A nanobody against a bacterial DUF86 domain-containing protein

A lone tyrosine stands among the glutamates of a largely helical patch on a bacterial DUF86 domain-containing protein, the target of this nanobody design. All structures here were modeled and all effects on binding estimated from them, without experimental testing. Residues are numbered sequentially along each chain, not by an antibody scheme.

Target sequence: MSIRHDRDLLEDIISSIEKIESYCEELNYSEFLNDSKTQDAIIRNKEIIGEAVSRVSIELKDNHPEIPWNNIKGTRNRLIHDYSGVNLDILWNIVKDDLPDLYLKITKIK

Starting nanobody: QVQLVESGGGLVQAEGSLRLSCLVSGDYPGSIFMGWYRQAPGKQREFVARISNIGRTSYADSVRGRFTISKDNSKKTLYLQMGSLQPEDTAVYYCRLRARGPYWGQGTQVTVSS

Co-folded model of the target and the binder:
């Protein structure tokens, strides 16, 4: 097990959340619904987050039970399965609620 | 509870400089972004600059190259260094902290005379 690999994965998660938040800064919900390029960029970065989370060591996850590791992975899988019928309300709520919460928790890991 | 208090505004001549400060007090929740917005009379509030927790900065096109955002985590203070000021920069400037939800300051007036 390598603590350096976990740190790289956490940095990927942090960077991808920051990208999503920067894409959505200044967007209201109506503008988001009409911006398919931003929607695609968000989905791509959400996939990167889910992949990084799946690779974080069990040791780190056990040391940080406050982070909803399984919910993050499950959300990624739901979005993949629902792609032809993506619920943009769900995507928007992930961006506005789940990702900020995850970000603030992840950045506290030393 | 978190409070944001802006200071450093005032009257300045065109081509002049000002440095705005925003003190974060109370129970600091951490941040994703901290930033500055401004609102001129009769206009919508607009983005000026932001800085992420890891130091990534972004600027509105209208201020790029003239304004610099920075922060001092030990003082819990966000800064906006404004240079080459023009009359169109006249506005109330608001500090914003983006955590789970947004927090706003009360604003500080900047007036640039010709």
């Amino acid at each position: 097990m390598s603590i350096r690999h976990d740190r790289d994965l956490l940095e990927d998660i942090i960077s991808s959340i920051e990208k999503i938040e920067s894409y959505c800064e200044e967007l209201n919900y109506s503008e988001f619904l009409n911006d398919s390029k931003t929607q695609d960029a968000i989905i791509r970065n959400k996939e990167i987050i889910g992949e990084a989370v799946s690779r974080v060591s069990i040791e780190l996850k056990d040391n940080h039970p406050e982070i909803p590791w399984n919910n993050i992975k499950g959300t990624r899988n739901r979005l993949i399965h629902d792609y032809s019928g993506v619920n943009l309300d769900i995507l928007w709520n992930i961006v506005k609620d789940d990702l900020p919460d995850l970000y603030l928790k992840i950045t506290k890991i030393k | 509870q978190v409070q944001l208090v802006e200071s450093g505004g005032g009257l300045v001549q065109a081509e002049g400089s000002l440095r705005l400060s925003c003190l974060v007090s109370g129970d600091y929740p951490g941040s994703i972004f901290m930033g500055w917005y401004r609102q001129a009379p009769g206009k919508q509030r607009e983005f000026v600059a932001r800085i992420s927790n890891i130091g990534r900065t972004s600027y509105a096109d209208s201020v790029r190259g003239r304004f610099t955002i920075s922060k001092d985590n030990s003082k819990k203070t966000l800064y906006l260094q404004m240079g080459s000021l023009q009359p169109e920069d006249t506005a109330v400037y608001y500090c914003r902290l983006r955590a789970r939800g947004p927090y706003w300051g009360q604003g500080t007036q900047v007036t640039v005379s010709s």

The starting nanobody laid I32 against the target's E21, P100 and tyrosine, Y103. Its R56, R96 and R98 formed salt bridges with target E18, E25 and E21, respectively. Each step mutated the nanobody and was compared with the working design, the best so far.

The first step, R50Y in CDR2, was predicted to be very harmful. The arginine had rested against target S22 and E25, whereas the tyrosine variant could not be placed reliably. A rigid, neutral ring probably made a poor substitute for a flexible cation beside a glutamate.

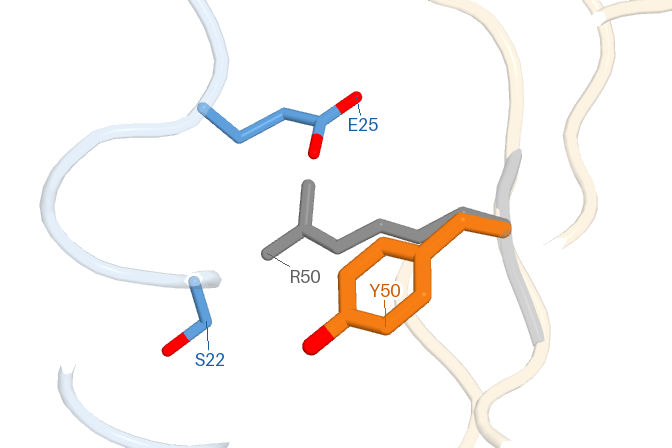
R50Y overlaid on the earlier pose near target S22 and E25, with the old side chain gray, the new one orange and target residues blue. Throughout, dashed lines are the polar contacts of just the one model drawn; the text goes by what most predictions agree on, which may be fewer bonds.

N53G, also in CDR2, scored above the working design and was carried forward. The asparagine had leaned on target Y103, while glycine hydrogen-bonded to it through the backbone. Removing the side chain may have let the loop approach more closely.

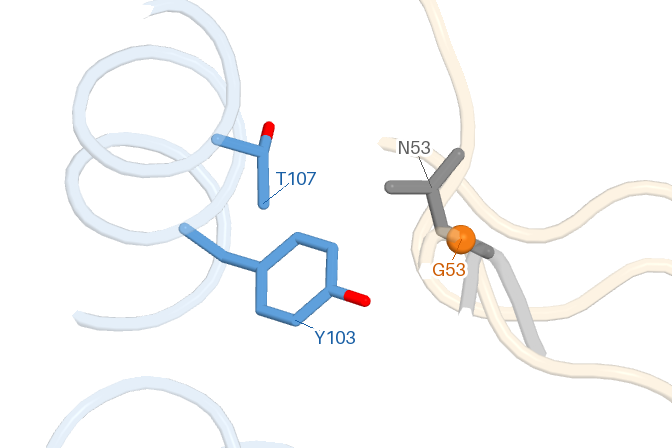
N53G with target Y103 and T107.

R50K scored far below the working design, in which R50 now formed a salt bridge with target E25. Lysine kept the charge, yet no dependable binding pose emerged. Together with the tyrosine result, this suggested a need for arginine's reach and its broad, hydrogen-bonding guanidinium group.

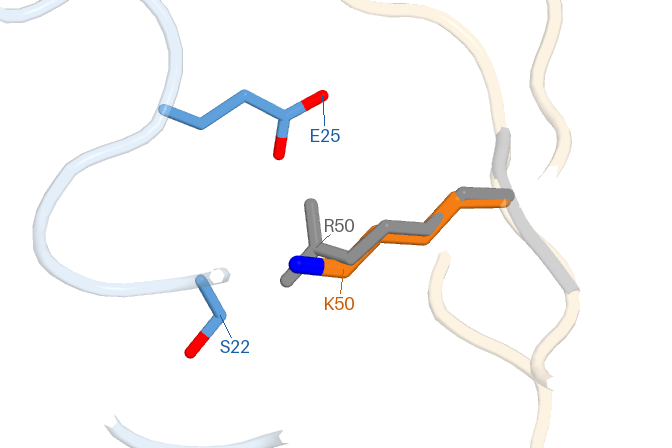
R50K overlaid on the earlier pose, with target S22 and E25.

In CDR3, R98L was predicted to be strongly harmful. The arginine had paired with target E21 while lying near the like charge of target K96. Leucine removed both attraction and repulsion, and the model no longer settled on a pose, so the salt bridge apparently mattered more.

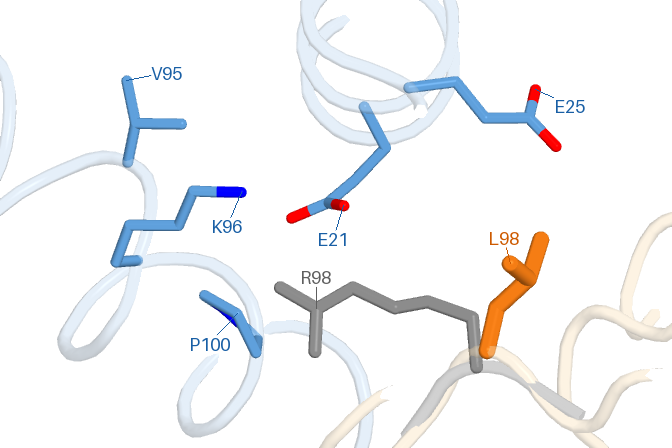
R98L overlaid on the earlier pose, with target E21, E25, V95, K96 and P100.

I54V in CDR2 was predicted to be helpful and joined the working design. Isoleucine had touched target I14 and E18; valine touched only I14, and the nanobody's R56 lost a hydrogen bond to target S15. The shorter side chain perhaps kept the hydrophobic contact without crowding the glutamate.

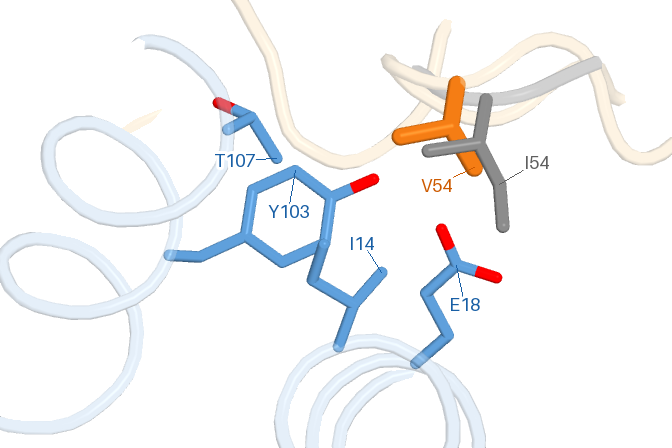
I54V with target I14, E18, Y103 and T107.

S52Y, in the same loop, scored below the working design. Serine had nestled against target E18 and hydrogen-bonded to it. Tyrosine stayed in contact but bonded to that residue's backbone. Meanwhile, nanobody F33 lost its packing against target E18 and E21, and nanobody R100 lost a salt bridge to target D101, suggesting that the ring displaced the wider interface.

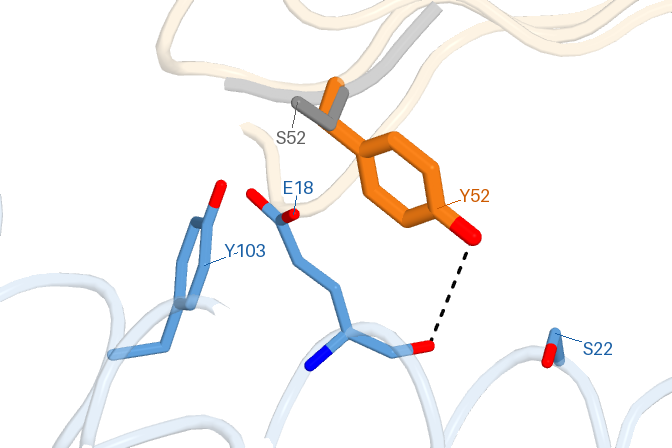
S52Y with target E18, S22 and Y103.

The CDR3 mutation A99S scored above the working design and was kept. Alanine had only grazed target P100, and serine grazed both P100 and L104. The clearer change lay in CDR1, where P29 gained packing against target L104 and a backbone hydrogen bond to target K108. The benefit may therefore have been indirect, arising from how the loops sat.

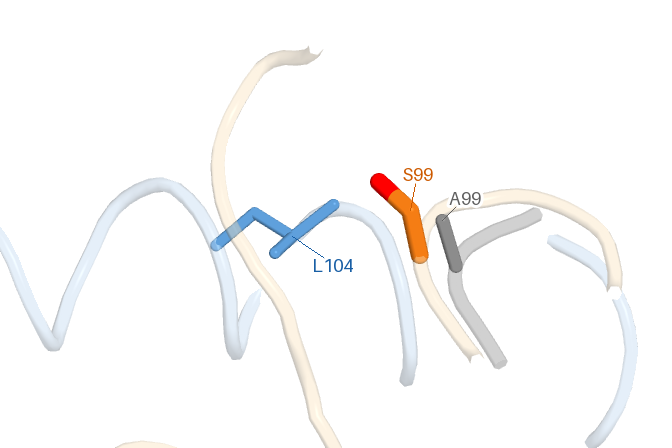
A99S with target L104.

P29D was predicted to be very harmful. Aspartate traded the proline's contact with target L104 and backbone bond to target K108 for a salt bridge with that lysine. New contacts elsewhere, including a backbone hydrogen bond from nanobody V54 to target Y103, did not compensate. Proline's nonpolar ring and restraint of the backbone seemed worth more than an added charge pair.

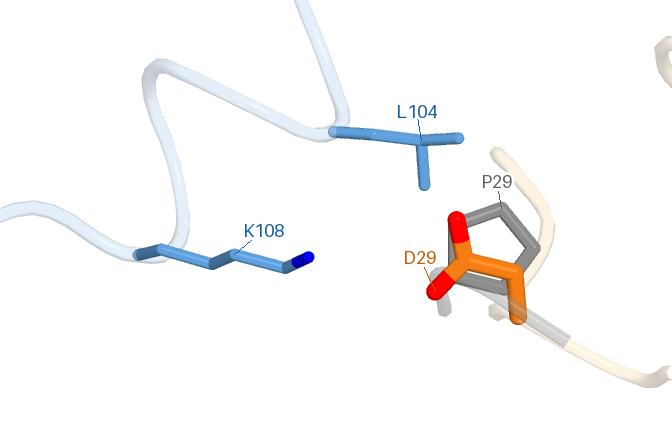
P29D with target L104 and K108.

Next door, Y28F scored below the working design. Neither ring made a lasting contact with the target, but the neighboring P29 lost its hold on target L104 and K108, despite gains elsewhere. The tyrosine hydroxyl may have helped to shape CDR1, although the interface contacts could not establish this.

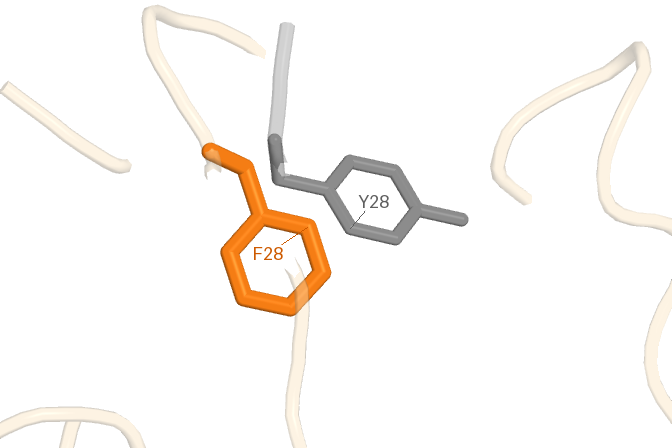
Y28F, with no target residue close enough to be drawn.

For S99F, the prediction was harmful. Phenylalanine merely brushed target L104, so its bulk bought little packing. A few contacts appeared elsewhere, but nanobody P29 lost its bond to target K108 and nanobody R100 its bridge to target D101. Of the residues tried here, the small, polar one appeared to suit the surrounding loops best.

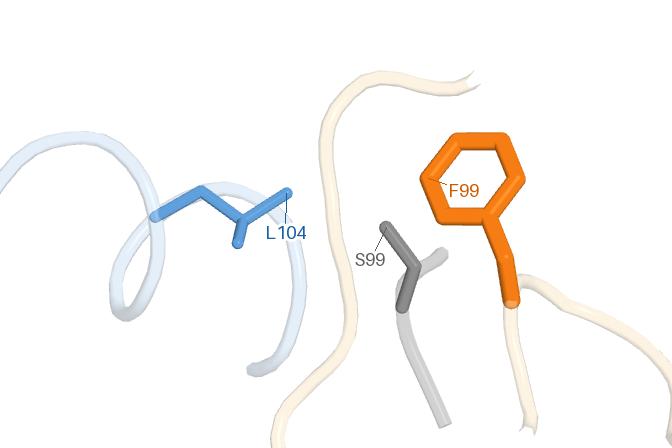
S99F with target L104.

V54M scored far below the working design. Valine had sat against target I14, whereas methionine left the complex without a trustworthy pose. Since valine had also outscored isoleucine, the space probably favored a short hydrophobic side chain over a longer one.

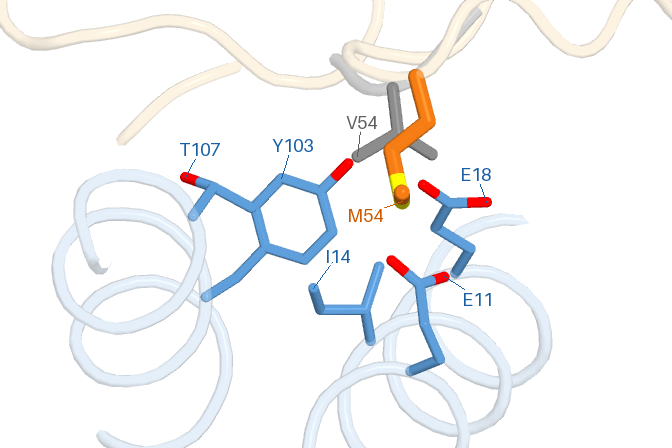
V54M overlaid on the earlier pose, with target E11, I14, E18, Y103 and T107.

S52D was predicted to be severely harmful. It replaced the hydroxyl bonded to target E18 with a carboxylate, and the variant's placement became uncertain. Repulsion between the two acids was a likely cause. With tyrosine also disfavored, the position seemed to need a hydrogen-bond donor that was both small and neutral.

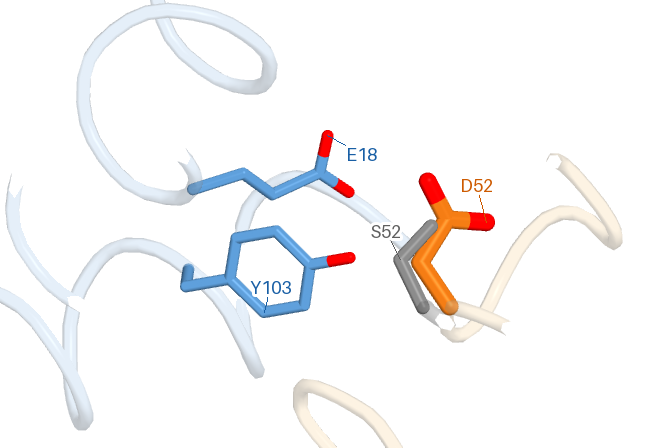
S52D with target E18 and Y103.

The CDR2 mutation S58N was predicted to be harmless, scoring about level with the working design, and was not adopted. Neither residue engaged the target consistently, which fitted the indifference to this polar exchange.

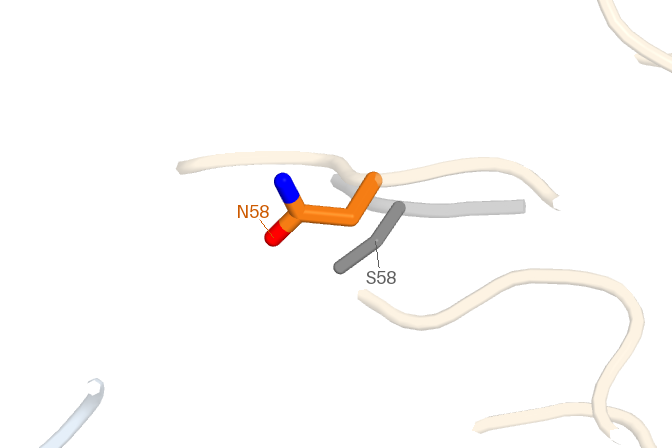
S58N, with no target residue close enough to be drawn.

R98L, repeated with G53, V54 and S99 in place, scored far below the working design. This time a pose was obtained, in which leucine lay against target E25 and the arginine's packing and salt bridge with target E21 were gone. Nanobody R96 switched its bridge from target E25 to E26, and P29 let go of target L104 and K108. The pairing with E21 thus appeared to hold the nanobody in register.

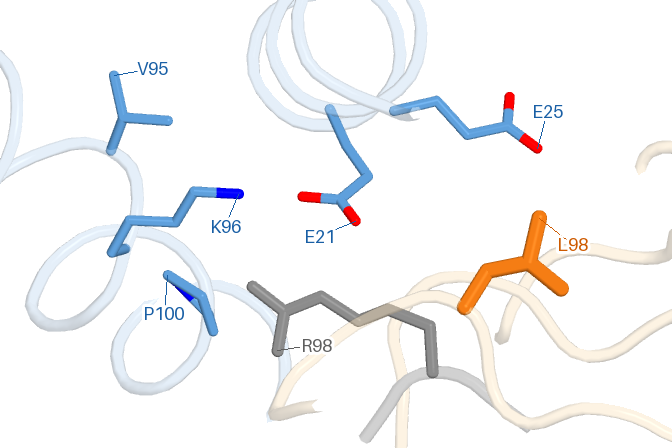
R98L with target E21, E25, V95, K96 and P100.

P29M was predicted to be highly harmful. Methionine scarcely reached target L104 and lacked the backbone bond to target K108, while nanobody R100 moved from target D101 to D97. A nonpolar replacement had now fared poorly, like the charged one, pointing to proline's shape and rigidity as the useful properties.

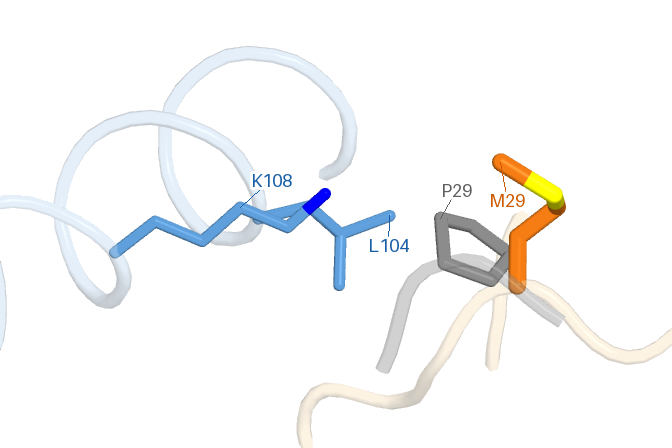
P29M with target L104 and K108.

G53L scored far below the working design. Leucine packed against target Y103, as the original asparagine had, but gave up glycine's backbone hydrogen bond. Nanobody I32 gained contact with target E18, while P29 lost both of its contacts. Either side chain, polar or greasy, probably held the loop away from the tyrosine.

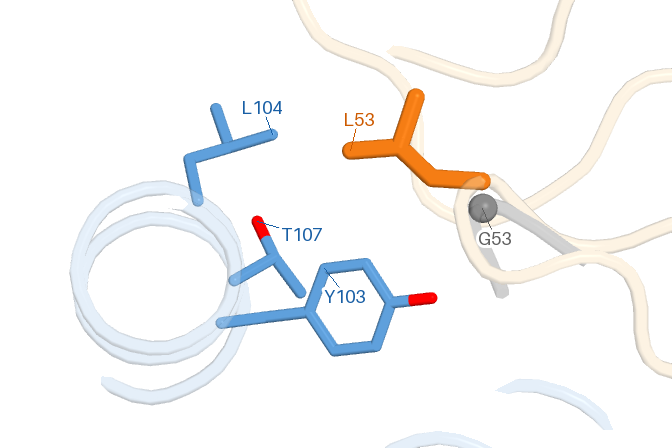
G53L with target Y103, L104 and T107.

The best design overall carried N53G+I54V+A99S. It scored far above the starting nanobody, and its interface was predicted with confidence.

Final nanobody: QVQLVESGGGLVQAEGSLRLSCLVSGDYPGSIFMGWYRQAPGKQREFVARISGVGRTSYADSVRGRFTISKDNSKKTLYLQMGSLQPEDTAVYYCRLRSRGPYWGQGTQVTVSS

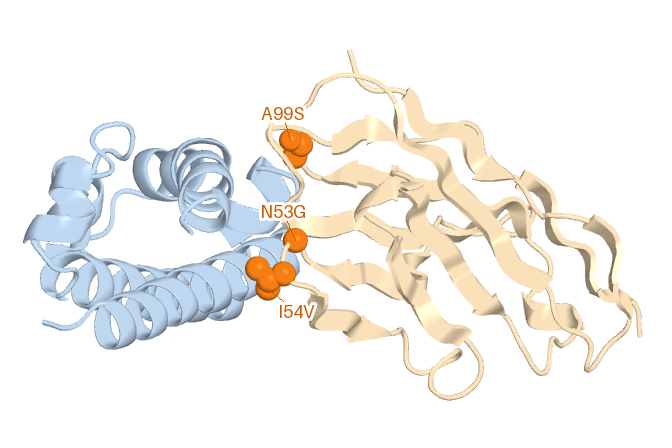
The whole final complex, with the target pale blue, the nanobody pale orange and side chains that differ from the start as orange spheres.

For this target, the predictions favored arginines facing the acidic surface. R50 and R96 paired with target E25, R98 with E21, R56 with E18 and R100 with D101. Only R50 and R98 were mutated, and both were costly to replace, even with lysine at position 50. The nanobody's I32 and F33 supplied packing around target E21, and its framework Y37 hydrogen-bonded to target E25, though none of these was varied.

Between the charges, the predictions favored compact nanobody residues: serine at 52 to bond with target E18, glycine at 53 to bring the backbone to target Y103, valine at 54 against target I14, and serine at 99 at the edge of the contact. In CDR1 they favored proline at 29, beside target L104 and K108, with tyrosine retained at 28. They disfavored added bulk at 52, 53, 54 and 99, an acid facing target E18, and trading the proline for a new salt bridge.